Designing a minibinder against a Chloroflexi recombinase domain

The target is a resolvase/invertase-type recombinase catalytic domain-containing protein from Chloroflexi bacterium ADurb.Bin360.

Target sequence: MDELNLTGKRIAFYTRSRDLEPDFGRAMQEDGCADFVTRHGGSITQRFADVKVSGEYPHAFPGLTALEQACIAGEVDYIVVYSSDRIMRNRAQWSHLHAILDTGVEILFATENLVLQRSPETA

Starting binder: MSEEEEEDLYVDVKTLDGESQRYNLSPGVNLAAQRAFFEANGLEFPDDPDKRTEKISKKYMRLMAAFDVRERLRRNKNAQ

This is the structural model for those sequences.
């Protein structure tokens, strides 16, 4: 049976939090993702973050932009996020998600215990 | 005409125990797919693209949550 094995992999943690300071939500997300990755033999090797500014409409995600660029550069094997709502809620995030998946990088959802990957093309 | 420059986005969502399900995420990135999504769900097509994405995102997050529930139920059955 094929099991997820993260030993030796380059794993990027991505988080989106609601303030500019470390908070319980961010720490909880990182702890959950680190536990997930450790259970499968790996460790987080890179970290990317965005902060939602209260009262602003989110049009840009510089942390996700940097993560996308790392994926395009071939520096990432897996991304780990706490849950799907961290990366697929806002319109700007969907553009980044598309570009990231096109690189072949796989996305791990720590609380949902799911792996997301671009489907192979159908013949 | 056939060069619409639309990219379909199909993904495989996999559980840790090997179950896989394919989702068409094109509505998140493709206008024609967005129109089809709203039509198939009986919803009016919003003029604001951010409101379109909000509905689309909610739907997919619910689909992934339902898949998660099914995986948890399978694990409970297989545990003993």
């Amino acid at each position: 049976m094929d099991e997820l094995n993260l030993t030796g992999k380059r794993i990027a943690f991505y988080t989106r939090s609601r303030d500019l300071e470390p908070d319980f939500g961010r720490a909880m997300q990182e702890d959950g993702c680190a536990d997930f990755v450790t259970r499968h033999g790996g460790s987080i090797t890179q970290r990317f973050a965005d902060v939602k500014v209260s009262g602003e409409y989110p049009h840009a995600f510089p942390g996700l932009t940097a993560l996308e660029q790392a994926c395009i550069a071939g520096e990432v094997d897996y991304i780990v996020v706490y849950s799907s709502d961290r990366i697929m809620r806002n319109r700007a995030q969907w553009s980044h998600l598309h570009a990231i998946l096109d690189t072949g990088v796989e996305i791990l959802f720590a609380t949902e215990n799911l792996v997301l990957q671009r489907s192979p093309e159908t013949a | 005409m056939s060069e619409e420059e639309e990219e379909d986005l199909y993904v495989d969502v996999k559980t840790l125990d090997g179950e896989s399900q394919r989702y068409n995420l094109s509505p998140g990135v493709n206008l024609a797919a967005q129109r089809a999504f709203f039509e198939a769900n009986g919803l009016e097509f919003p003029d604001d693209p951010d409101k379109r994405t909000e509905k689309i995102s909610k739907k997919y997050m619910r689909l992934m949550a339902a898949f998660d529930v099914r995986e948890r139920l399978r694990r409970n059955k297989n545990a003993q």

All structures and changes in binding described here are computational predictions, not experimental observations.

What happens with tryptophan in place of the binder's Pro49? The variant ranks far worse than the starting design. Proline, in the binder's second helix, rests against the target's Arg91. With tryptophan the model finds no reliable bound arrangement, so the large ring may not fit, though no contacts confirm this.

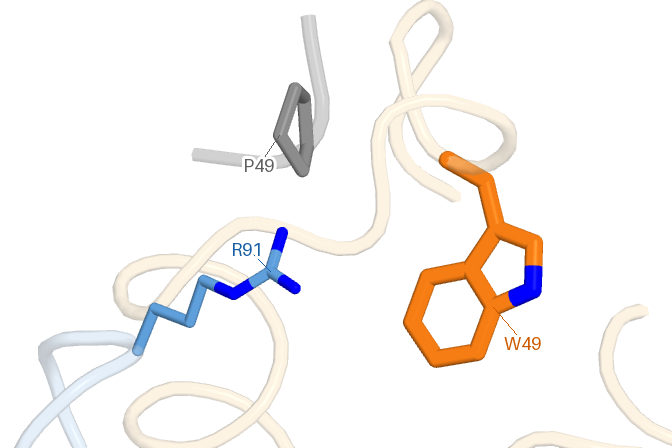
Tryptophan in place of Pro49, overlaid on the earlier pose near Arg91, with the old side chain gray, the new one orange and target residues blue. Each close-up shows one of several predicted models, with close polar atoms joined by dashes; some don't hold up in repeat predictions, and the text doesn't count them.

How does tyrosine fare in place of Val13, in the binder's first strand? It comes out far behind in the prediction. Valine touches the target's Leu114, whereas the tyrosine variant cannot be placed with confidence. A long, polar-tipped ring is perhaps too much for this hydrophobic spot.

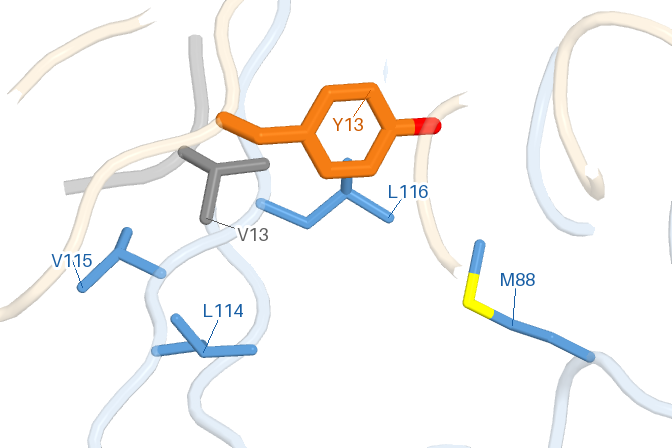
Tyrosine in place of Val13, with the target's Met88, Leu114, Val115 and Leu116.

And isoleucine in place of Val11, on the same strand? This step ranks worse. Isoleucine keeps valine's contact with the target's Leu116 and its backbone hydrogen bond to Ser119, but loses touch with Gln117. The binder's second helix also gives up contacts with the target's Trp94 and Ser84, suggesting that the extra carbon disturbs the fit.

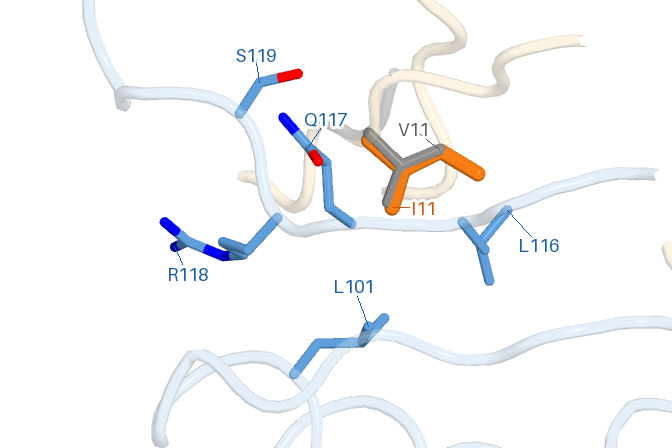
Isoleucine in place of Val11, near the target's Leu116, Gln117 and Ser119.

What about isoleucine in place of Val13, together with asparagine in place of Asp68? The prediction is essentially unchanged. Isoleucine extends valine's reach from the target's Leu114 to Leu116. Where aspartate lay against the target's Glu112, asparagine hydrogen-bonds to that residue's backbone and touches Leu114. The added contacts bring no net gain, and the starting sequence remains the working design.

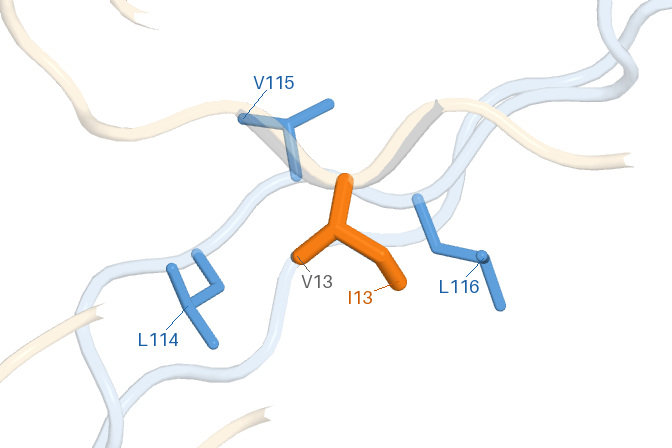
Isoleucine in place of Val13, beside the target's Leu114, Val115 and Leu116.

What does valine do in place of Leu25, in a binder loop? The design ranks worse. The shorter residue still meets the target's Trp94 and adds a backbone hydrogen bond to His98, but the binder's Glu7 and Asp8 lose contacts with the target's His98 and Arg118, respectively. Leucine's length may help seat this region.

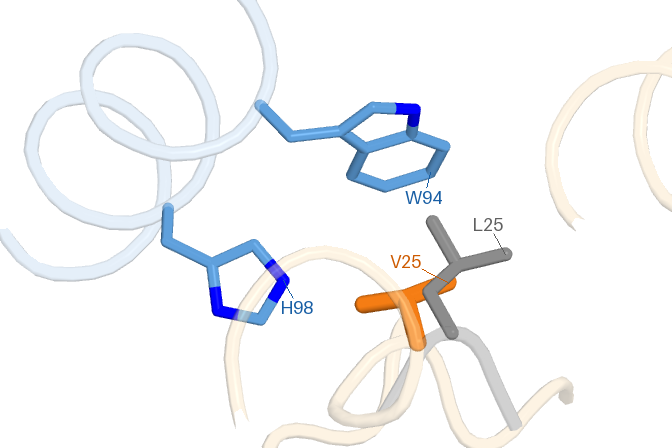
Valine in place of Leu25, with the target's Trp94 and His98.

Does glutamate in place of Asp12 change the ranking? Hardly at all, and it is not kept. This strand position still pairs with the backbone of the target's Gln117, but aspartate's hydrogen bonds to Ser119 disappear. Those bonds seem dispensable, or are offset by new contacts such as one from the binder's Arg22 to the backbone of the target's Pro120.

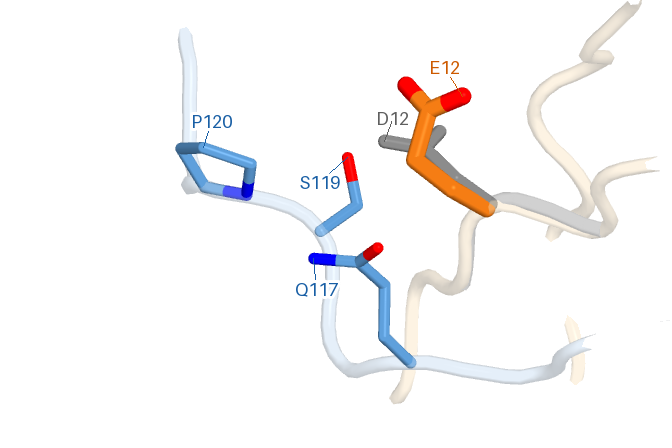
Glutamate in place of Asp12, near the target's Gln117, Ser119 and Pro120.

What follows from glutamate in place of Lys14 and lysine in place of Asp68? The pair comes out far behind in the prediction. Glutamate preserves backbone pairing with the target's Val115 and adds hydrogen bonds to Met1 and Gln117, while lysine touches Leu114 as well as Glu112. Elsewhere, the binder's Val29 leaves the target's Trp94, and its Ser57 leaves Arg89. These losses may matter, but neither charge reversal can be blamed individually.

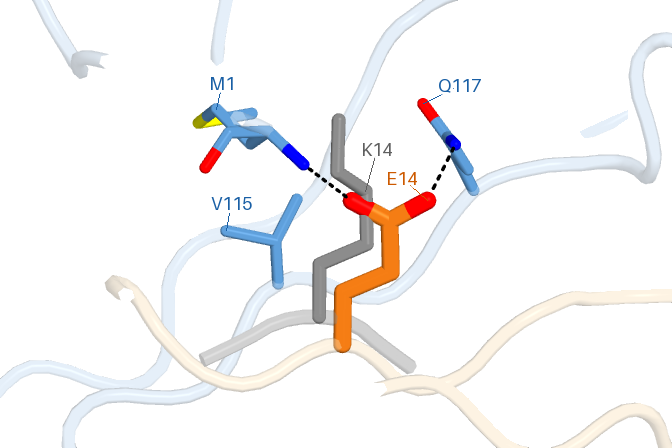
Glutamate in place of Lys14, with the target's Met1, Val115 and Gln117.

How does serine in place of Thr53, in the second helix, compare? It ranks about level with the working design. Lacking threonine's methyl group, it keeps contact with the target's Arg91 and lets go of Asn90, apparently at little cost.

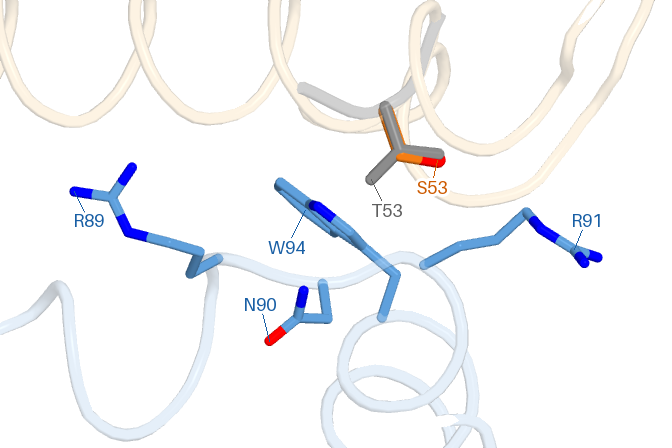
Serine in place of Thr53, near the target's Asn90, Arg91 and Trp94.

And tyrosine in place of that same Thr53? Again the prediction barely moves, so threonine stays. The ring keeps the target's Arg91 and trades Asn90 for Trp94, which gains a contact with the binder's Ile56 but loses one with Val29. The position seems to accept both small and large side chains.

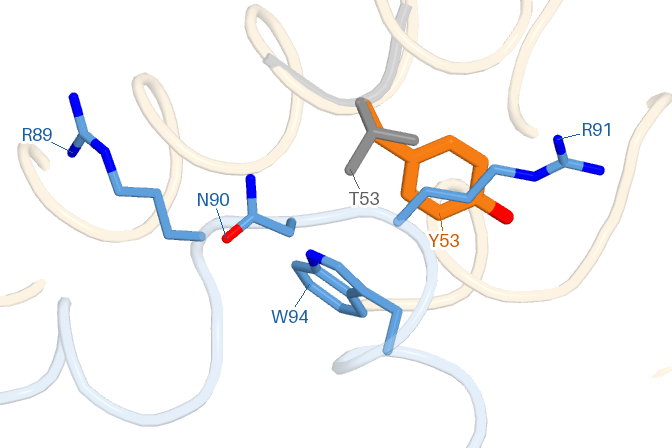
Tyrosine in place of Thr53, near the target's Asn90, Arg91 and Trp94.

What is the effect of alanine in place of Asp68 on its own? It comes out ahead in the prediction and becomes the working design. Aspartate sat against the target's Glu112, whereas alanine touches Leu114. Removing an acid from beside another acid plausibly helps, although the earlier asparagine and lysine variants, each with a second substitution, did that without benefit. Alanine's small size and liking for helices may also count.

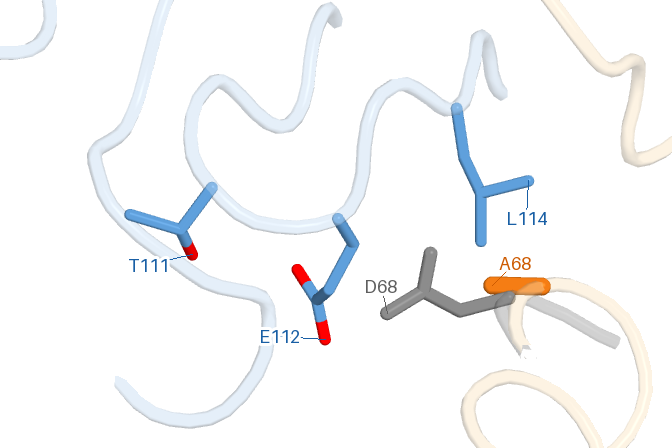
Alanine in place of Asp68, with the target's Thr111, Glu112 and Leu114.

How do arginine in place of Met61 and methionine in place of Phe67 fare on that same helix? Together they rank better, and both join Ala68 in the working design. Arginine retains contact with the target's Ser84 and Asp85, whose negative charge may suit it, and also reaches Met88, hydrogen-bonding to its backbone. Methionine takes over phenylalanine's contact with the target's Leu114. The credit belongs to the pair, since neither is tested alone.

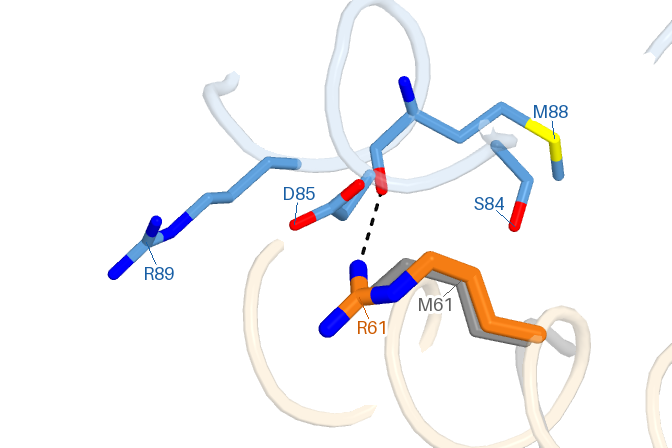
Arginine in place of Met61, with the target's Ser84, Asp85, Met88 and Arg89.

What happens with isoleucine in place of Ala33, in the first helix? The result ranks far worse. Alanine has no consistent contact with the target, while isoleucine meets its Ser84, Phe109, Glu112 and Leu114. However, the binder shifts position, and its Asp8, Val11 and Val13 lose contacts along the target's strand. The new contacts appear to come at the expense of the original fit.

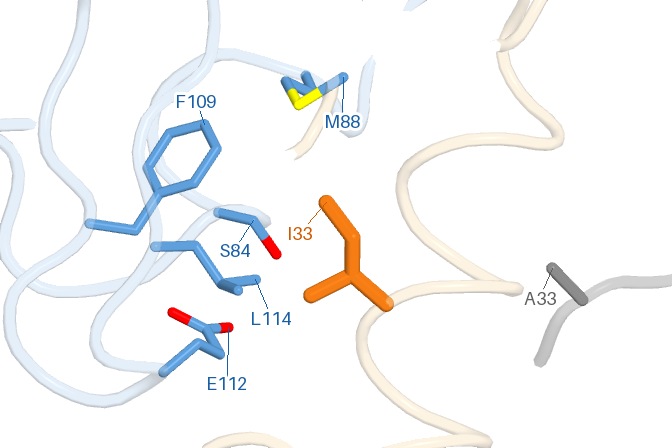
Isoleucine in place of Ala33, with the old binder overlaid on the new pose near the target's Ser84, Phe109, Glu112 and Leu114.

Does arginine in place of Lys14 make a difference? The two rank much the same, and lysine stays. Arginine keeps the backbone pairing with the target's Val115, hydrogen-bonds to Gln117 and forms a salt bridge with Glu106. That bridge may be too exposed to water to add much.

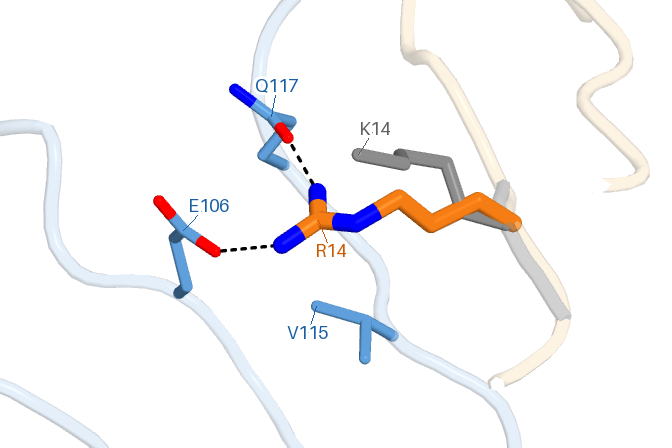
Arginine in place of Lys14, with the target's Glu106, Val115 and Gln117.

What about glycine in place of Asp12? This step comes out behind in the prediction. Backbone pairing with the target's Gln117 survives, and this position's bonds to Ser119 vanish. Glutamate lost those too without penalty, so a likelier cause is glycine's flexibility, which tends to destabilize a strand.

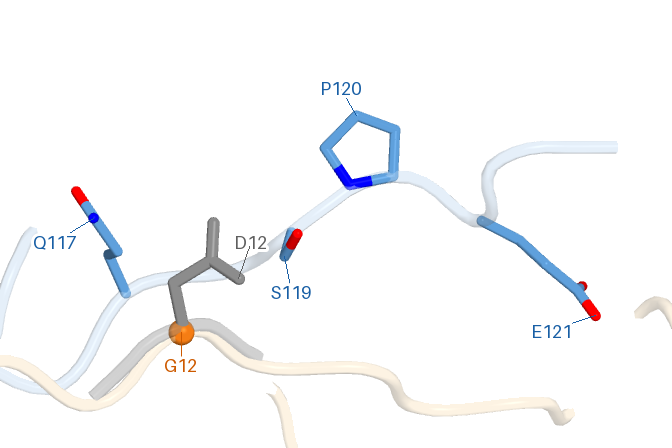
Glycine in place of Asp12, near the target's Gln117, Ser119 and Glu121.

How does the binder respond to alanine in place of Leu9 and glutamate in place of Asp50? It ranks far worse. Leucine, in the loop before the first strand, touches the target's His98 and Arg118, but alanine reaches only His98. In the working design, Asp50 lies against the target's Tyr57 and forms a salt bridge with Arg91, whereas glutamate merely grazes Arg91. Either loss, or both, could be responsible.

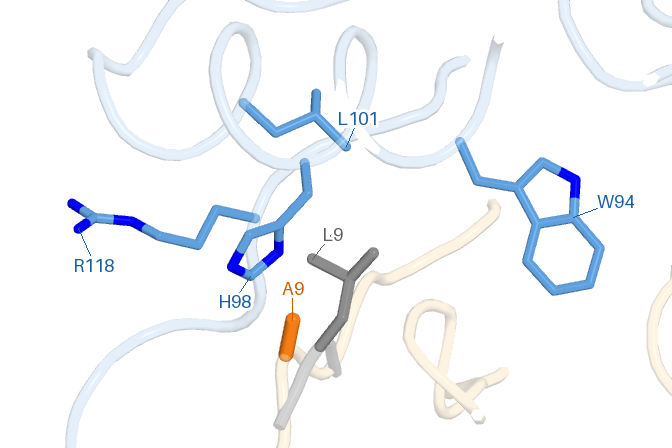
Alanine in place of Leu9, near the target's His98, Leu101 and Arg118.

And phenylalanine in place of Leu9? It comes out ahead in the prediction and is carried into the working design. The ring keeps leucine's contacts with the target's His98 and Arg118 and extends to Leu101 and Asp102. A broad, flat side chain probably covers this patch between the target's helix and strand more completely.

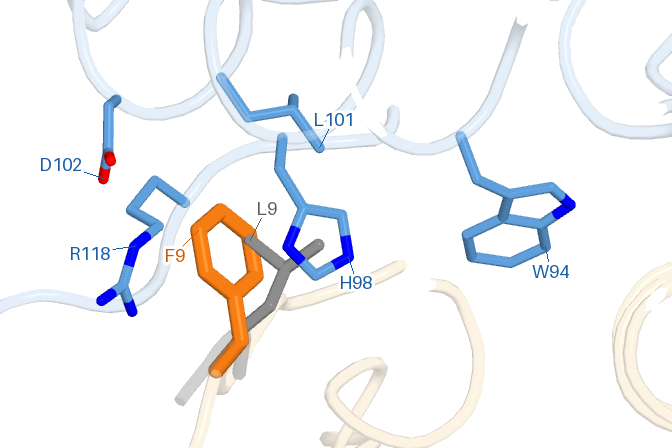
Phenylalanine in place of Leu9, with the target's His98, Leu101, Asp102 and Arg118.

What does arginine do in place of Asp12? The ranking holds roughly steady, so aspartate is retained. Arginine keeps the backbone pairing with the target's Gln117 and leans against that residue, giving up the bonds to Ser119. With either charge tolerated, this position seems to matter mainly for maintaining the strand.

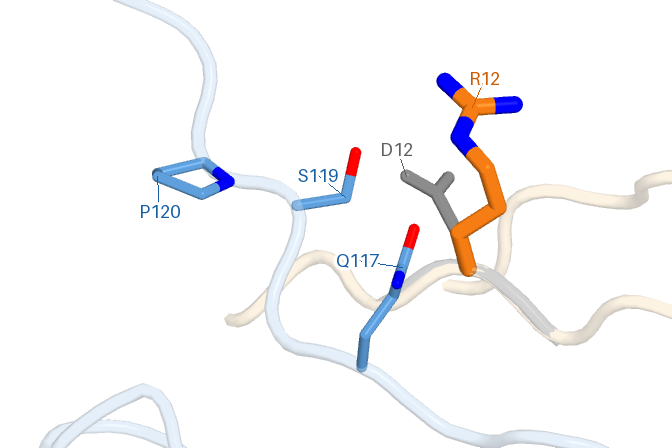
Arginine in place of Asp12, near the target's Gln117, Ser119 and Pro120.

The best design overall has phenylalanine in place of Leu9, arginine in place of Met61, methionine in place of Phe67 and alanine in place of Asp68. It ranks far better than the start, with a confidently predicted interface.

Final binder: MSEEEEEDFYVDVKTLDGESQRYNLSPGVNLAAQRAFFEANGLEFPDDPDKRTEKISKKYRRLMAAMAVRERLRRNKNAQ

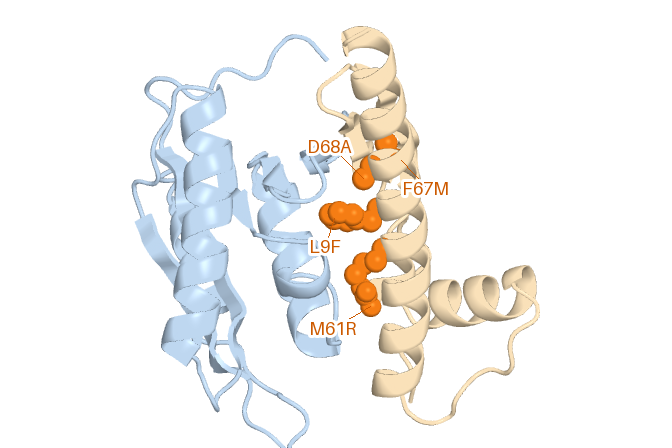
The final complex, with the target pale blue, the binder pale orange and the side chains that differ from the start as orange spheres.

What, then, does this target want from a binder? The predictions favor a strand that pairs with the target's backbone from Asn113 to Ser119. Along it, binder positions 11 and 13 suit compact, branched hydrophobic residues facing the target's Leu116 and Leu114: valine at 11, and valine or perhaps isoleucine at 13. Position 12 accepts either charge, and 14 takes lysine or arginine. In the binder's loops, the model prefers phenylalanine at 9, beside the target's His98 and Leu101, and leucine at 25, against Trp94.

On the second helix, the favored design keeps Pro49 and Asp50 at the target's Arg91, while position 53 is permissive. It combines Arg61 near the target's Asp85 with Met67 on Leu114, sets Met64 against the target's Met88, Phe109 and Leu114, and has a small, neutral alanine at 68 beside Glu112.

The predictions argue against extra bulk at binder positions 11, 33 and 49, tyrosine at 13, glycine at 12 and valine at 25. They also disfavor Glu14 combined with Lys68, and Ala9 combined with Glu50. Added contacts alone do not ensure a better ranking, particularly when they displace the binder from its existing fit.